The target is a DUF2284 domain-containing protein.

Target sequence: MTGDITELIKKEKNNLGIHEYAFTKPENITFSEDVRKACEKNLCGMYGKSWACPPAVGAIEECSDRCSEYKNAFVFTTLTAIDKKCNVRQKLCKWAEAAKKHKDITEEVKKLFEPHFDKILALSTEGCRICKSCNYPDEPCRFPDRMQPSAEGYGISITKLAKTCGIKYYNGPDTVTYFSIIFF

Starting binder sequence: SLEEILFAFLLFPNFAQKIVKYLRRYERAGKIPLESLERFHEDLFKAINDKEAAKEAIRKFLAEQ

Structure prediction before any mutation:
């Protein structure tokens, strides 16, 4: 089973738009109280405003326990080049476009995993971008099957994960790299 | 403090991007010139692999404000 998905990813990497990837185990993923506390300081502006972020996703222990229910984790990145002539205002728009593209790629990768495994959990870096205004807290998520909880919101140290997996988060000047984690 | 907030971003691998996104509201309010934000982004990106260099870039930026 895991060997089969490994070969499928190897074949489909370029078609999917994956830059780098690794297979690991949930126990190799570091959950950091400091990362969670950074999210609680509302550094991204989405704390308490999204089903994909704290507090909706639960305490860091609940997030860690949820991830530990899976046998394996697939970590991947996407890489987008940003025109060096862009000023910072234009870069902000391009970064948002790249983040959306990354989340779309993550959905395609999920579809590759879903036929082979009873359950999967897909996390991605950055907040959810599906709805203009999230239903949290007054109503359930409109798209529970498409919503990707924030990896940073779970308290996952992406810096340590990248090091553990041998994946680069810096891929040259004028680029942006985003991460996703699929537990299966 | 703003320094503590900016240091907290160093926990993330894309901290240069995140810091610039966070400070955009200060730039919109006229509290930080756009030019200063552009230079800061460049300084942070050069320090992307060196947390201590990134801290120094943050301190320098704040001292200039």
């Amino acid at each position: 089973m895991t060997g089969d998905i490994t070969e499928l990813i190897k074949k489909e990497k370029n078609n999917l738009g994956i830059h780098e990837y690794a297979f690991t185990k949930p126990e190799n993923i570091t959950f950091s109280e400091d990362v969670r506390k950074a999210c609680e300081k509302n550094l991204c502006g989405m704390y308490g405003k999204s089903w994909a972020c704290p507090p909706a996703v639960g305490a860091i222990e609940e997030c860690s326990d949820r991830c530990s229910e899976y046998k394996n984790a697939f970590v991947f990145t996407t890489l987008t080049a940003i025109d060096k002539k862009c000023n910072v205002r234009q870069k902000l728009c391009k970064w948002a476009e790249a983040a959306k593209k990354h989340k779309d790629i993550t959905e395609e990768v999920k579809k590759l995993f879903e036929p082979h495994f009873d359950k999967i959990l897909a996390l991605s870096t950055e907040g959810c971008r599906i709805c203009k205004s999230c239903n949290y807290p007054d109503e359930p998520c409109r798209f529970p099957d498409r919503m990707q909880p924030s990896a940073e919101g779970y308290g996952i140290s992406i810096t340590k994960l990248a090091k553990t997996c041998g994946i680069k988060y810096y891929n040259g000047p004028d680029t942006v790299t985003y991460f996703s984690i699929i537990f299966f | 403090s703003l320094e503590e907030i900016l240091f907290a971003f160093l926990l993330f691998p894309n901290f240069a991007q995140k810091i610039v996104k966070y400070l955009r509201r200060y730039e919109r309010a006229g509290k930080i010139p756009l030019e200063s934000l552009e230079r800061f982004h460049e300084d942070l990106f050069k320090a992307i692999n060196d947390k201590e260099a990134a801290k120094e870039a943050i301190r320098k930026f704040l001292a200039e404000q």

All structures and binding effects described here are inferred by computation rather than observed in experiments.

## Variant 1

Problem: Does I5L/R24P, in the binder's first and second helices, push predicted affinity up or down?

Solution: Down, by a lot. The binder's R24 lies against target R89 and L92, despite sharing a charge with R89, whereas P24 has no lasting contact. L5 meets target L43 more fully than I5 does, but the binder shifts and its E27 loses a salt bridge to target R89. Proline probably disrupts the helix, though neither mutation is tested alone. The starting design remains the parent.

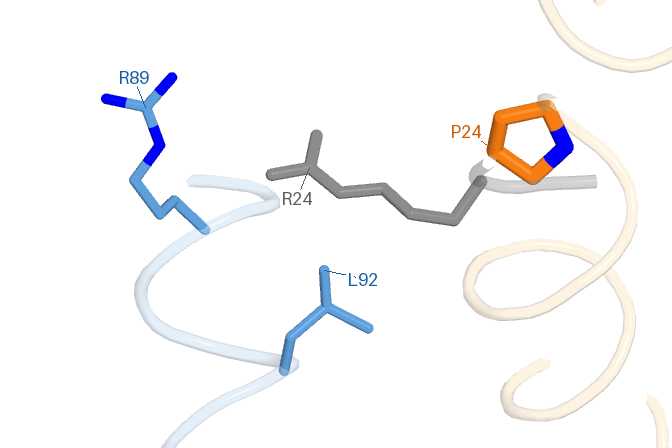
R24P beside target R89 and L92, with the old side chain in gray, the new one in orange and target residues in blue. Only one of the repeated predictions is pictured each time, with dashes for its possible hydrogen bonds; some don't hold up in repeat predictions, and the text doesn't count them.

## Variant 2

Problem: Is L11F/K21V, in the first and second helices, predicted to bind better than the parent, worse, or the same?

Solution: Worse. The binder's L11 touches target D34 and V35 and makes a backbone hydrogen bond to target T159. F11 keeps only D34 and adds target A38. V21 retains the lysine's contact with target L92, adds target W95 and removes a positive charge near target R129. The ring may fit poorly, or valine may weaken the helix. Neither mutation is kept.

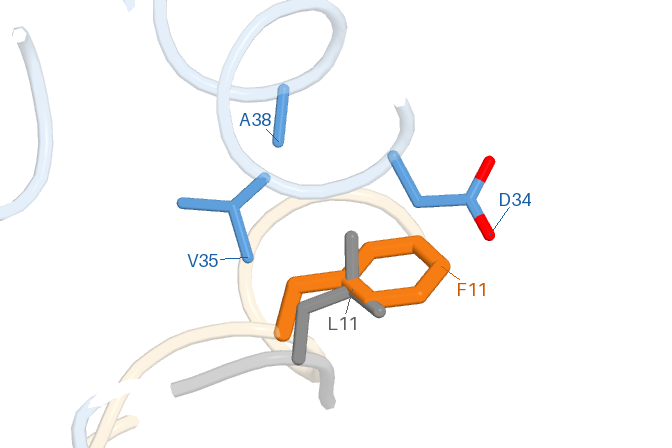
L11F with target D34, V35 and A38.

## Variant 3

Problem: Does F9V, in the first helix, represent an improvement in predicted binding?

Solution: No, a regression. Both side chains touch target L43, which the binder's I5 now also reaches, but the backbone hydrogen bond from binder L11 to target T159 disappears. That indirect loss may explain the cost in this parent, which stays unchanged.

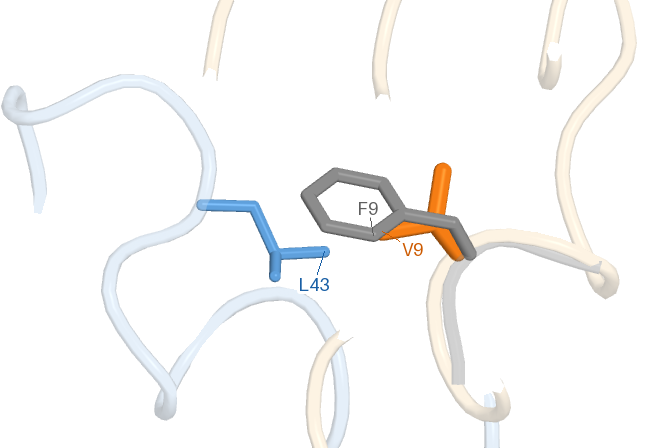
F9V with target L43.

## Variant 4

Problem: How would you characterise the impact of F12L/F45D, in the loop after the first helix and in the third helix, on the modelled bound state?

Solution: It is stabilised. Like F12, the binder's L12 touches target A38 and E152, but it trades target V35 for L43 and gains a backbone hydrogen bond to target Y169. D45 replaces the ring's contacts with target Y170, G172 and P173 with a hydrogen bond to Y170. The new bonds may outweigh losses that include binder L11's hold on target V35 and T159, though credit cannot be divided between the mutations. This variant becomes the parent.

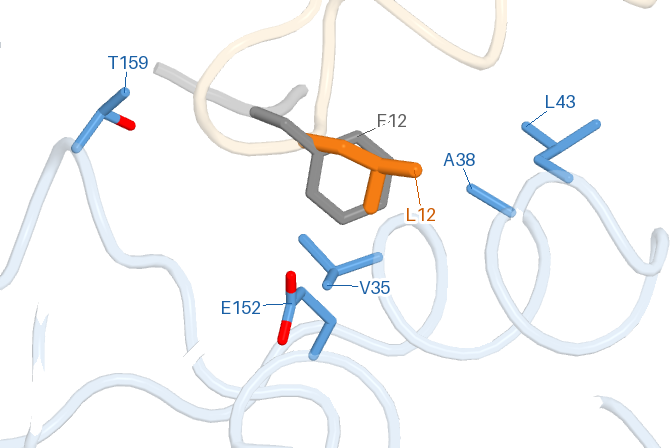
F12L with target V35, A38, L43, E152 and T159.

## Variant 5

Problem: Which way does L11G/L34E, in the first and third helices, move predicted affinity?

Solution: Down. The binder's L11 rests against target D34, while G11 only grazes target T159. E34 exchanges leucine's packing against target V88 and R89 for a salt bridge with R89. Binder L12 also loses target A38 and L43. The new charge pairing apparently cannot repay the lost packing, and glycine may loosen the helix. The parent stands.

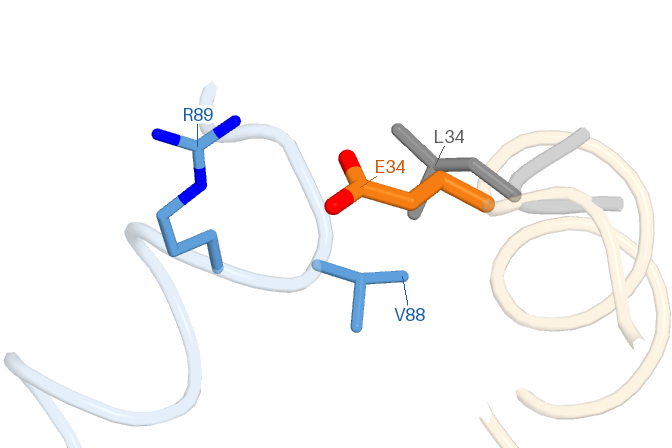
L34E with target V88 and R89.

## Variant 6

Problem: Compared with the parent, is the first-helix variant A8F/F9I expected to bind better, worse, or the same?

Solution: Worse. The binder's small A8 only brushes target A38, K41 and L43, whereas F8 lies against target D34, K37 and K41. I9 keeps phenylalanine's contact with target L43, but binder L12 loses it. A ring among charged residues may be a poor match, although I9 could also be responsible. Both mutations are dropped.

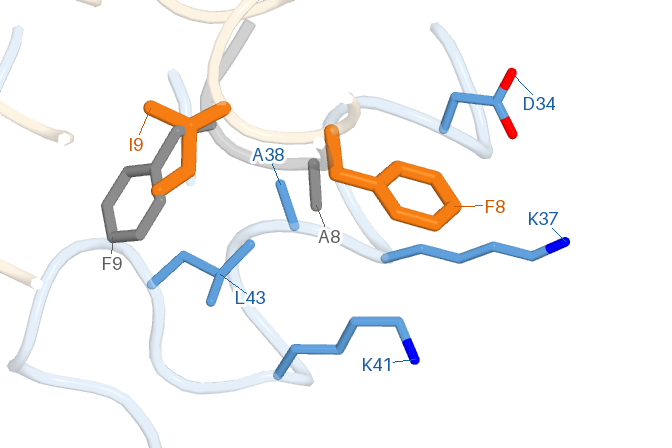
A8F/F9I with target D34, K37, A38, K41 and L43.

## Variant 7

Problem: Is L34I, in the third helix, a predicted improvement?

Solution: No; binding is neither clearly better nor worse. Isoleucine meets target V88 and R89 just as leucine does, although binder V20 loses touch with V88. The two similarly sized hydrophobic side chains seem interchangeable here. The parent keeps L34.

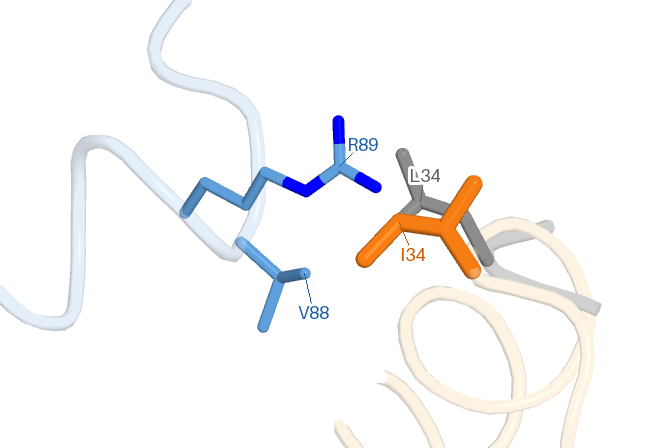
L34I with target V88 and R89.

## Variant 8

Problem: What does I48L, in the loop after the third helix, do to the modelled bound state?

Solution: It leaves it essentially unaltered. Either side chain rests against target Y170. Binder D45 gains hydrogen bonds to target Y170 and D174 but approaches the negative charge of D174, while binder V20 and L34 lose target V88. These shifts may cancel out, and I48 stays.

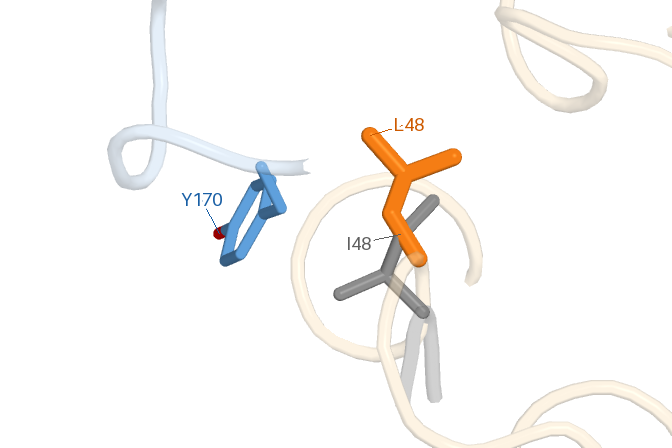
I48L with target Y170.

## Variant 9

Problem: In your opinion, does L37F/E38D, in the third helix, raise or lower predicted affinity?

Solution: It lowers it sharply. The binder's F37 touches target V88, as L37 does. E38, however, lies against target N87 and V88 and hydrogen-bonds to the V88 backbone, while the shorter D38 scarcely reaches V88. Binder L34 loses V88 too. The missing bond is a plausible cause, though the bulkier F37 may contribute. The parent is retained.

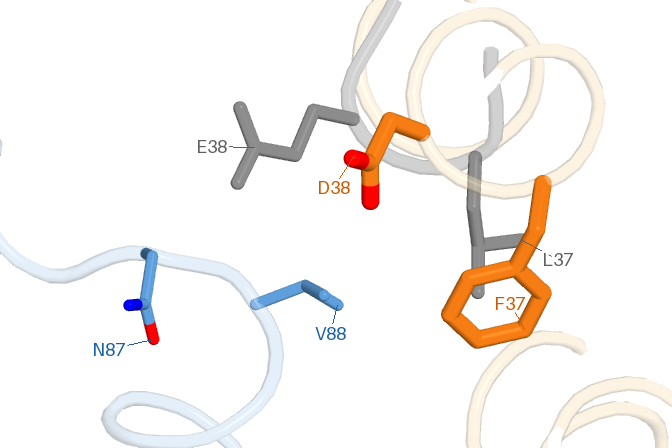
L37F/E38D with target N87 and V88.

## Variant 10

Problem: Does F9W, in the first helix, make predicted binding better, worse, or the same?

Solution: About the same. Tryptophan keeps phenylalanine's contact with target L43, extends to target A38 and K41, and hydrogen-bonds to the A38 backbone. The contacts do not explain why these additions bring no clear benefit. The parent keeps F9.

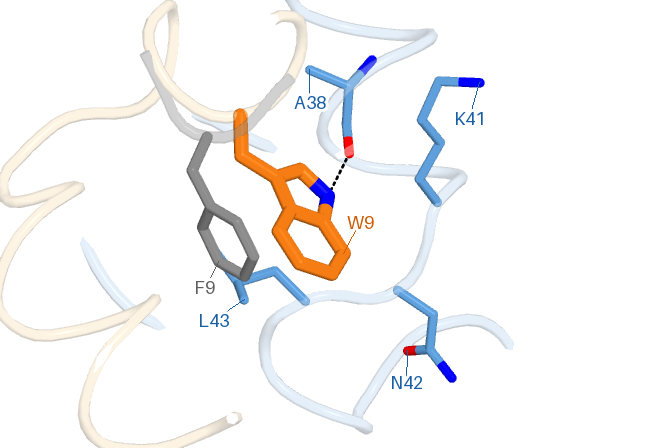
F9W with target A38, K41, N42 and L43.

## Variant 11

Problem: Does K21L, in the second helix, improve predicted binding?

Solution: No; there is little change either way. Leucine preserves the contact with target L92 and removes the positive charge near target R129. This suggests that the repulsion costs little and that lysine's hydrocarbon stem already serves L92 adequately. K21 stays.

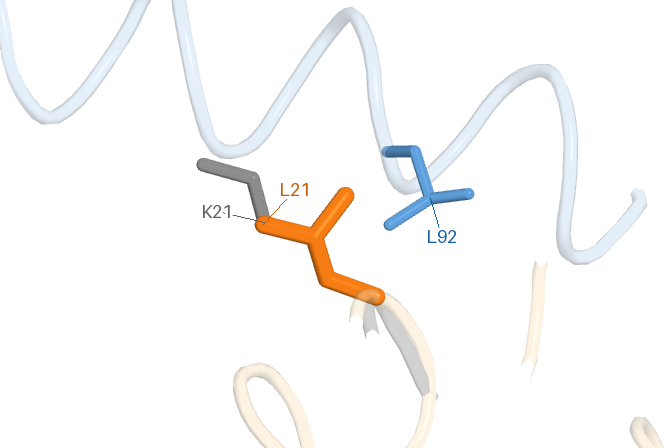
K21L with target L92.

## Variant 12

Problem: How does R25P/E38L, in the second and third helices, affect the modelled bound state?

Solution: It is destabilised. The binder's L38 still touches target V88 but gives up target N87 and the hydrogen bond to the V88 backbone, which its side chain cannot form. Neither R25 nor P25 holds a contact with the target, yet proline could distort the helix. Either mutation might be responsible, and neither is carried forward.

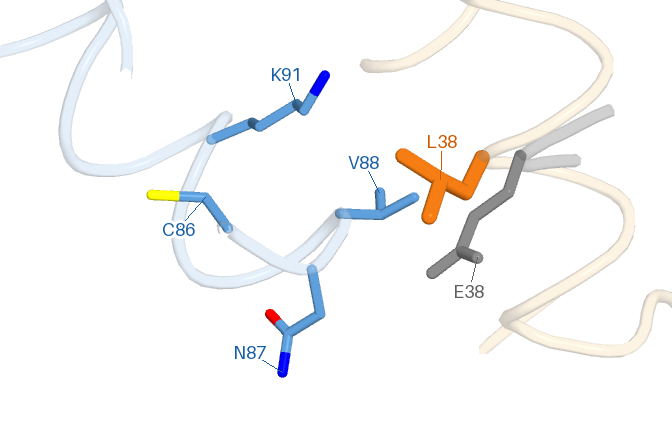
E38L with target C86, N87, V88 and K91.

## Variant 13

Problem: Would you expect E38N, in the third helix, to send affinity up or down?

Solution: Neither direction, the prediction suggests. Asparagine preserves the contacts with target N87 and V88, including the hydrogen bond to the V88 backbone. Considered alongside the D38 and L38 variants, this suggests that the bond matters more than a negative charge. The parent keeps E38.

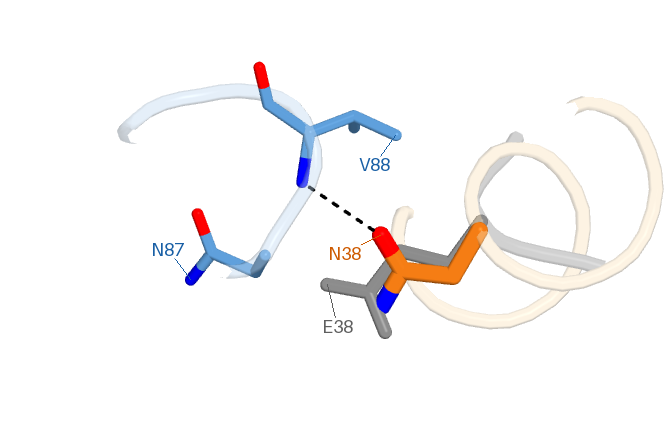
E38N with target N87 and V88.

## Variant 14

Problem: Is L11V, in the first helix, better, worse, or the same as the parent for predicted binding?

Solution: Better. In this parent, L11 touches only target D34, whereas V11 reaches target V35 as well. A compact hydrophobic side chain seems to suit this spot, consistent with the poorer variants carrying F11 or G11. This mutation acts alone, so it earns the credit, and the variant becomes the parent.

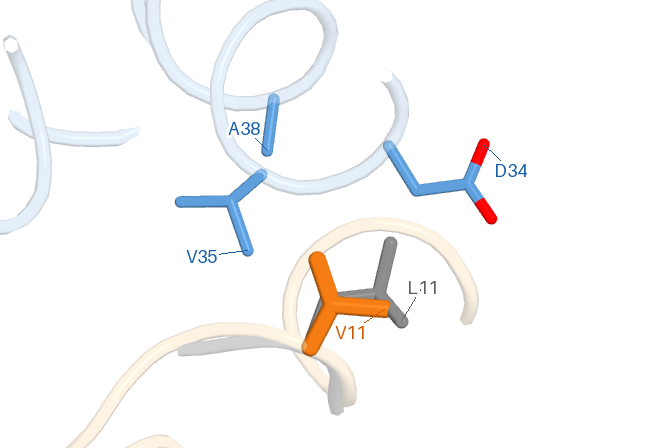
L11V with target D34, V35 and A38.

## Variant 15

Problem: Does F9V/N14Y, in the first helix and the following loop, represent a predicted improvement?

Solution: No, a large regression. V9 keeps the contact with target L43. The binder's N14 hydrogen-bonds to the backbone of target T177; Y14 does too, while adding a bond to the target F179 backbone and pressing against target T125, T177 and Y178. Neighbouring binder P13 loses T125. The ring may crowd the loop, but F9V, unfavourable alone earlier, clouds that inference. The parent stands.

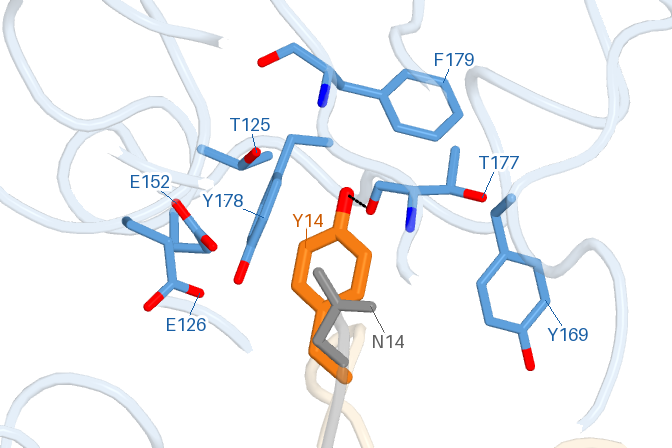
N14Y with target T125, E126, E152, Y169, T177, Y178 and F179.

## Variant 16

Problem: How would you describe the effect of Q17F/K18E, both in the second helix, on the modelled bound state?

Solution: It is strongly destabilised. The binder's K18 forms salt bridges with target E126 and E152; E18 loses both and places a negative charge near E126. F17 keeps glutamine's contact with target W95 and adds target I82 and K91, but binder V20 and H41 lose W95. Charge reversal is the likeliest cause, although it is not tested alone. Both mutations are discarded.

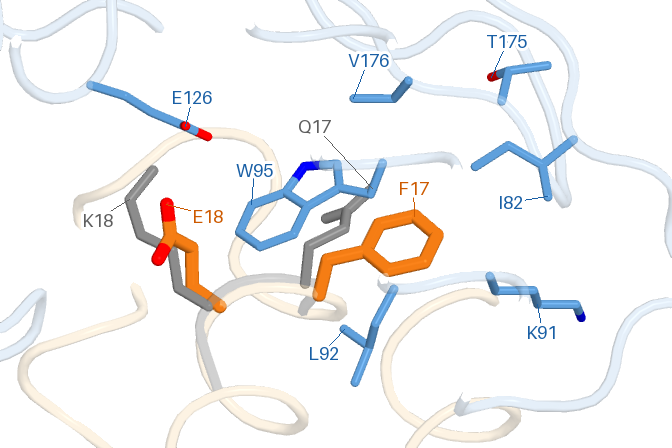
Q17F/K18E with target I82, K91, L92, W95, E126, T175 and V176.

## Variant 17

Problem: Does F9V/D45V, in the first and third helices, push predicted affinity up or down?

Solution: Up. The binder's V45 gives up aspartate's hydrogen bond to target Y170 but still lies against that residue, and V9 keeps target L43. Binder I5, Y22 and I48 gain contacts with target K41, L43 and Y169 respectively. Valine may suit the tyrosine ring better than a charged group does. F9V alone was unfavourable in an earlier parent, which hints that D45V drives the gain, but the background has since changed. Both mutations are kept.

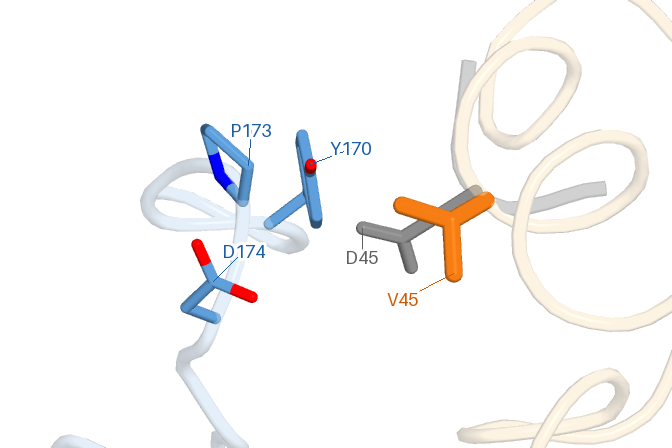
D45V with target Y170, P173 and D174.

## The final design

The best design carries F9V/L11V/F12L/F45V. It is predicted to bind far better than the starting design, with a confidently modelled interface.

Final binder sequence: SLEEILFAVLVLPNFAQKIVKYLRRYERAGKIPLESLERFHEDLVKAINDKEAAKEAIRKFLAEQ

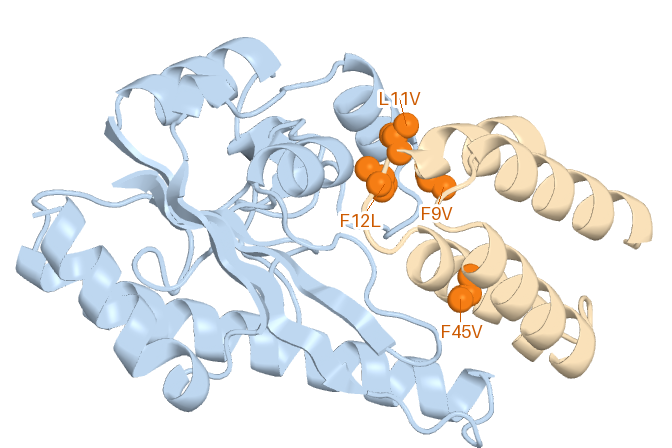
The whole final complex, with the target in pale blue, the binder in pale orange and side chains that differ from the start as orange spheres.

## What this target wants

The predictions favour modest hydrophobic side chains in the binder's first helix and following loop. The clearest case is V11 against target V35. Binder L12 meets target A38 and E152 and makes a backbone hydrogen bond to target Y169, beside a compact P13 and N14. Position 9 covers target L43, with its best size apparently depending on the rest of the design.

In the second helix, the models favour a positive K18 facing target E126 and E152. Binder Q17 and V20, joined by H41 from the third helix, surround target W95, while lysine or leucine at position 21 serves target L92.

Further along, they favour leucine or isoleucine at position 34 and a side chain at 38 that hydrogen-bonds to the target V88 backbone, as glutamate and asparagine do. Binder V45 and an aliphatic residue at 48 cover target Y170.

The predictions argue against helix prolines, a negative charge at 18, glycine at 11 and added aromatic bulk at 8, 11, 14, 17 or 37, though each of these warnings comes from a paired mutation. Extra contacts alone do not reliably improve predicted binding.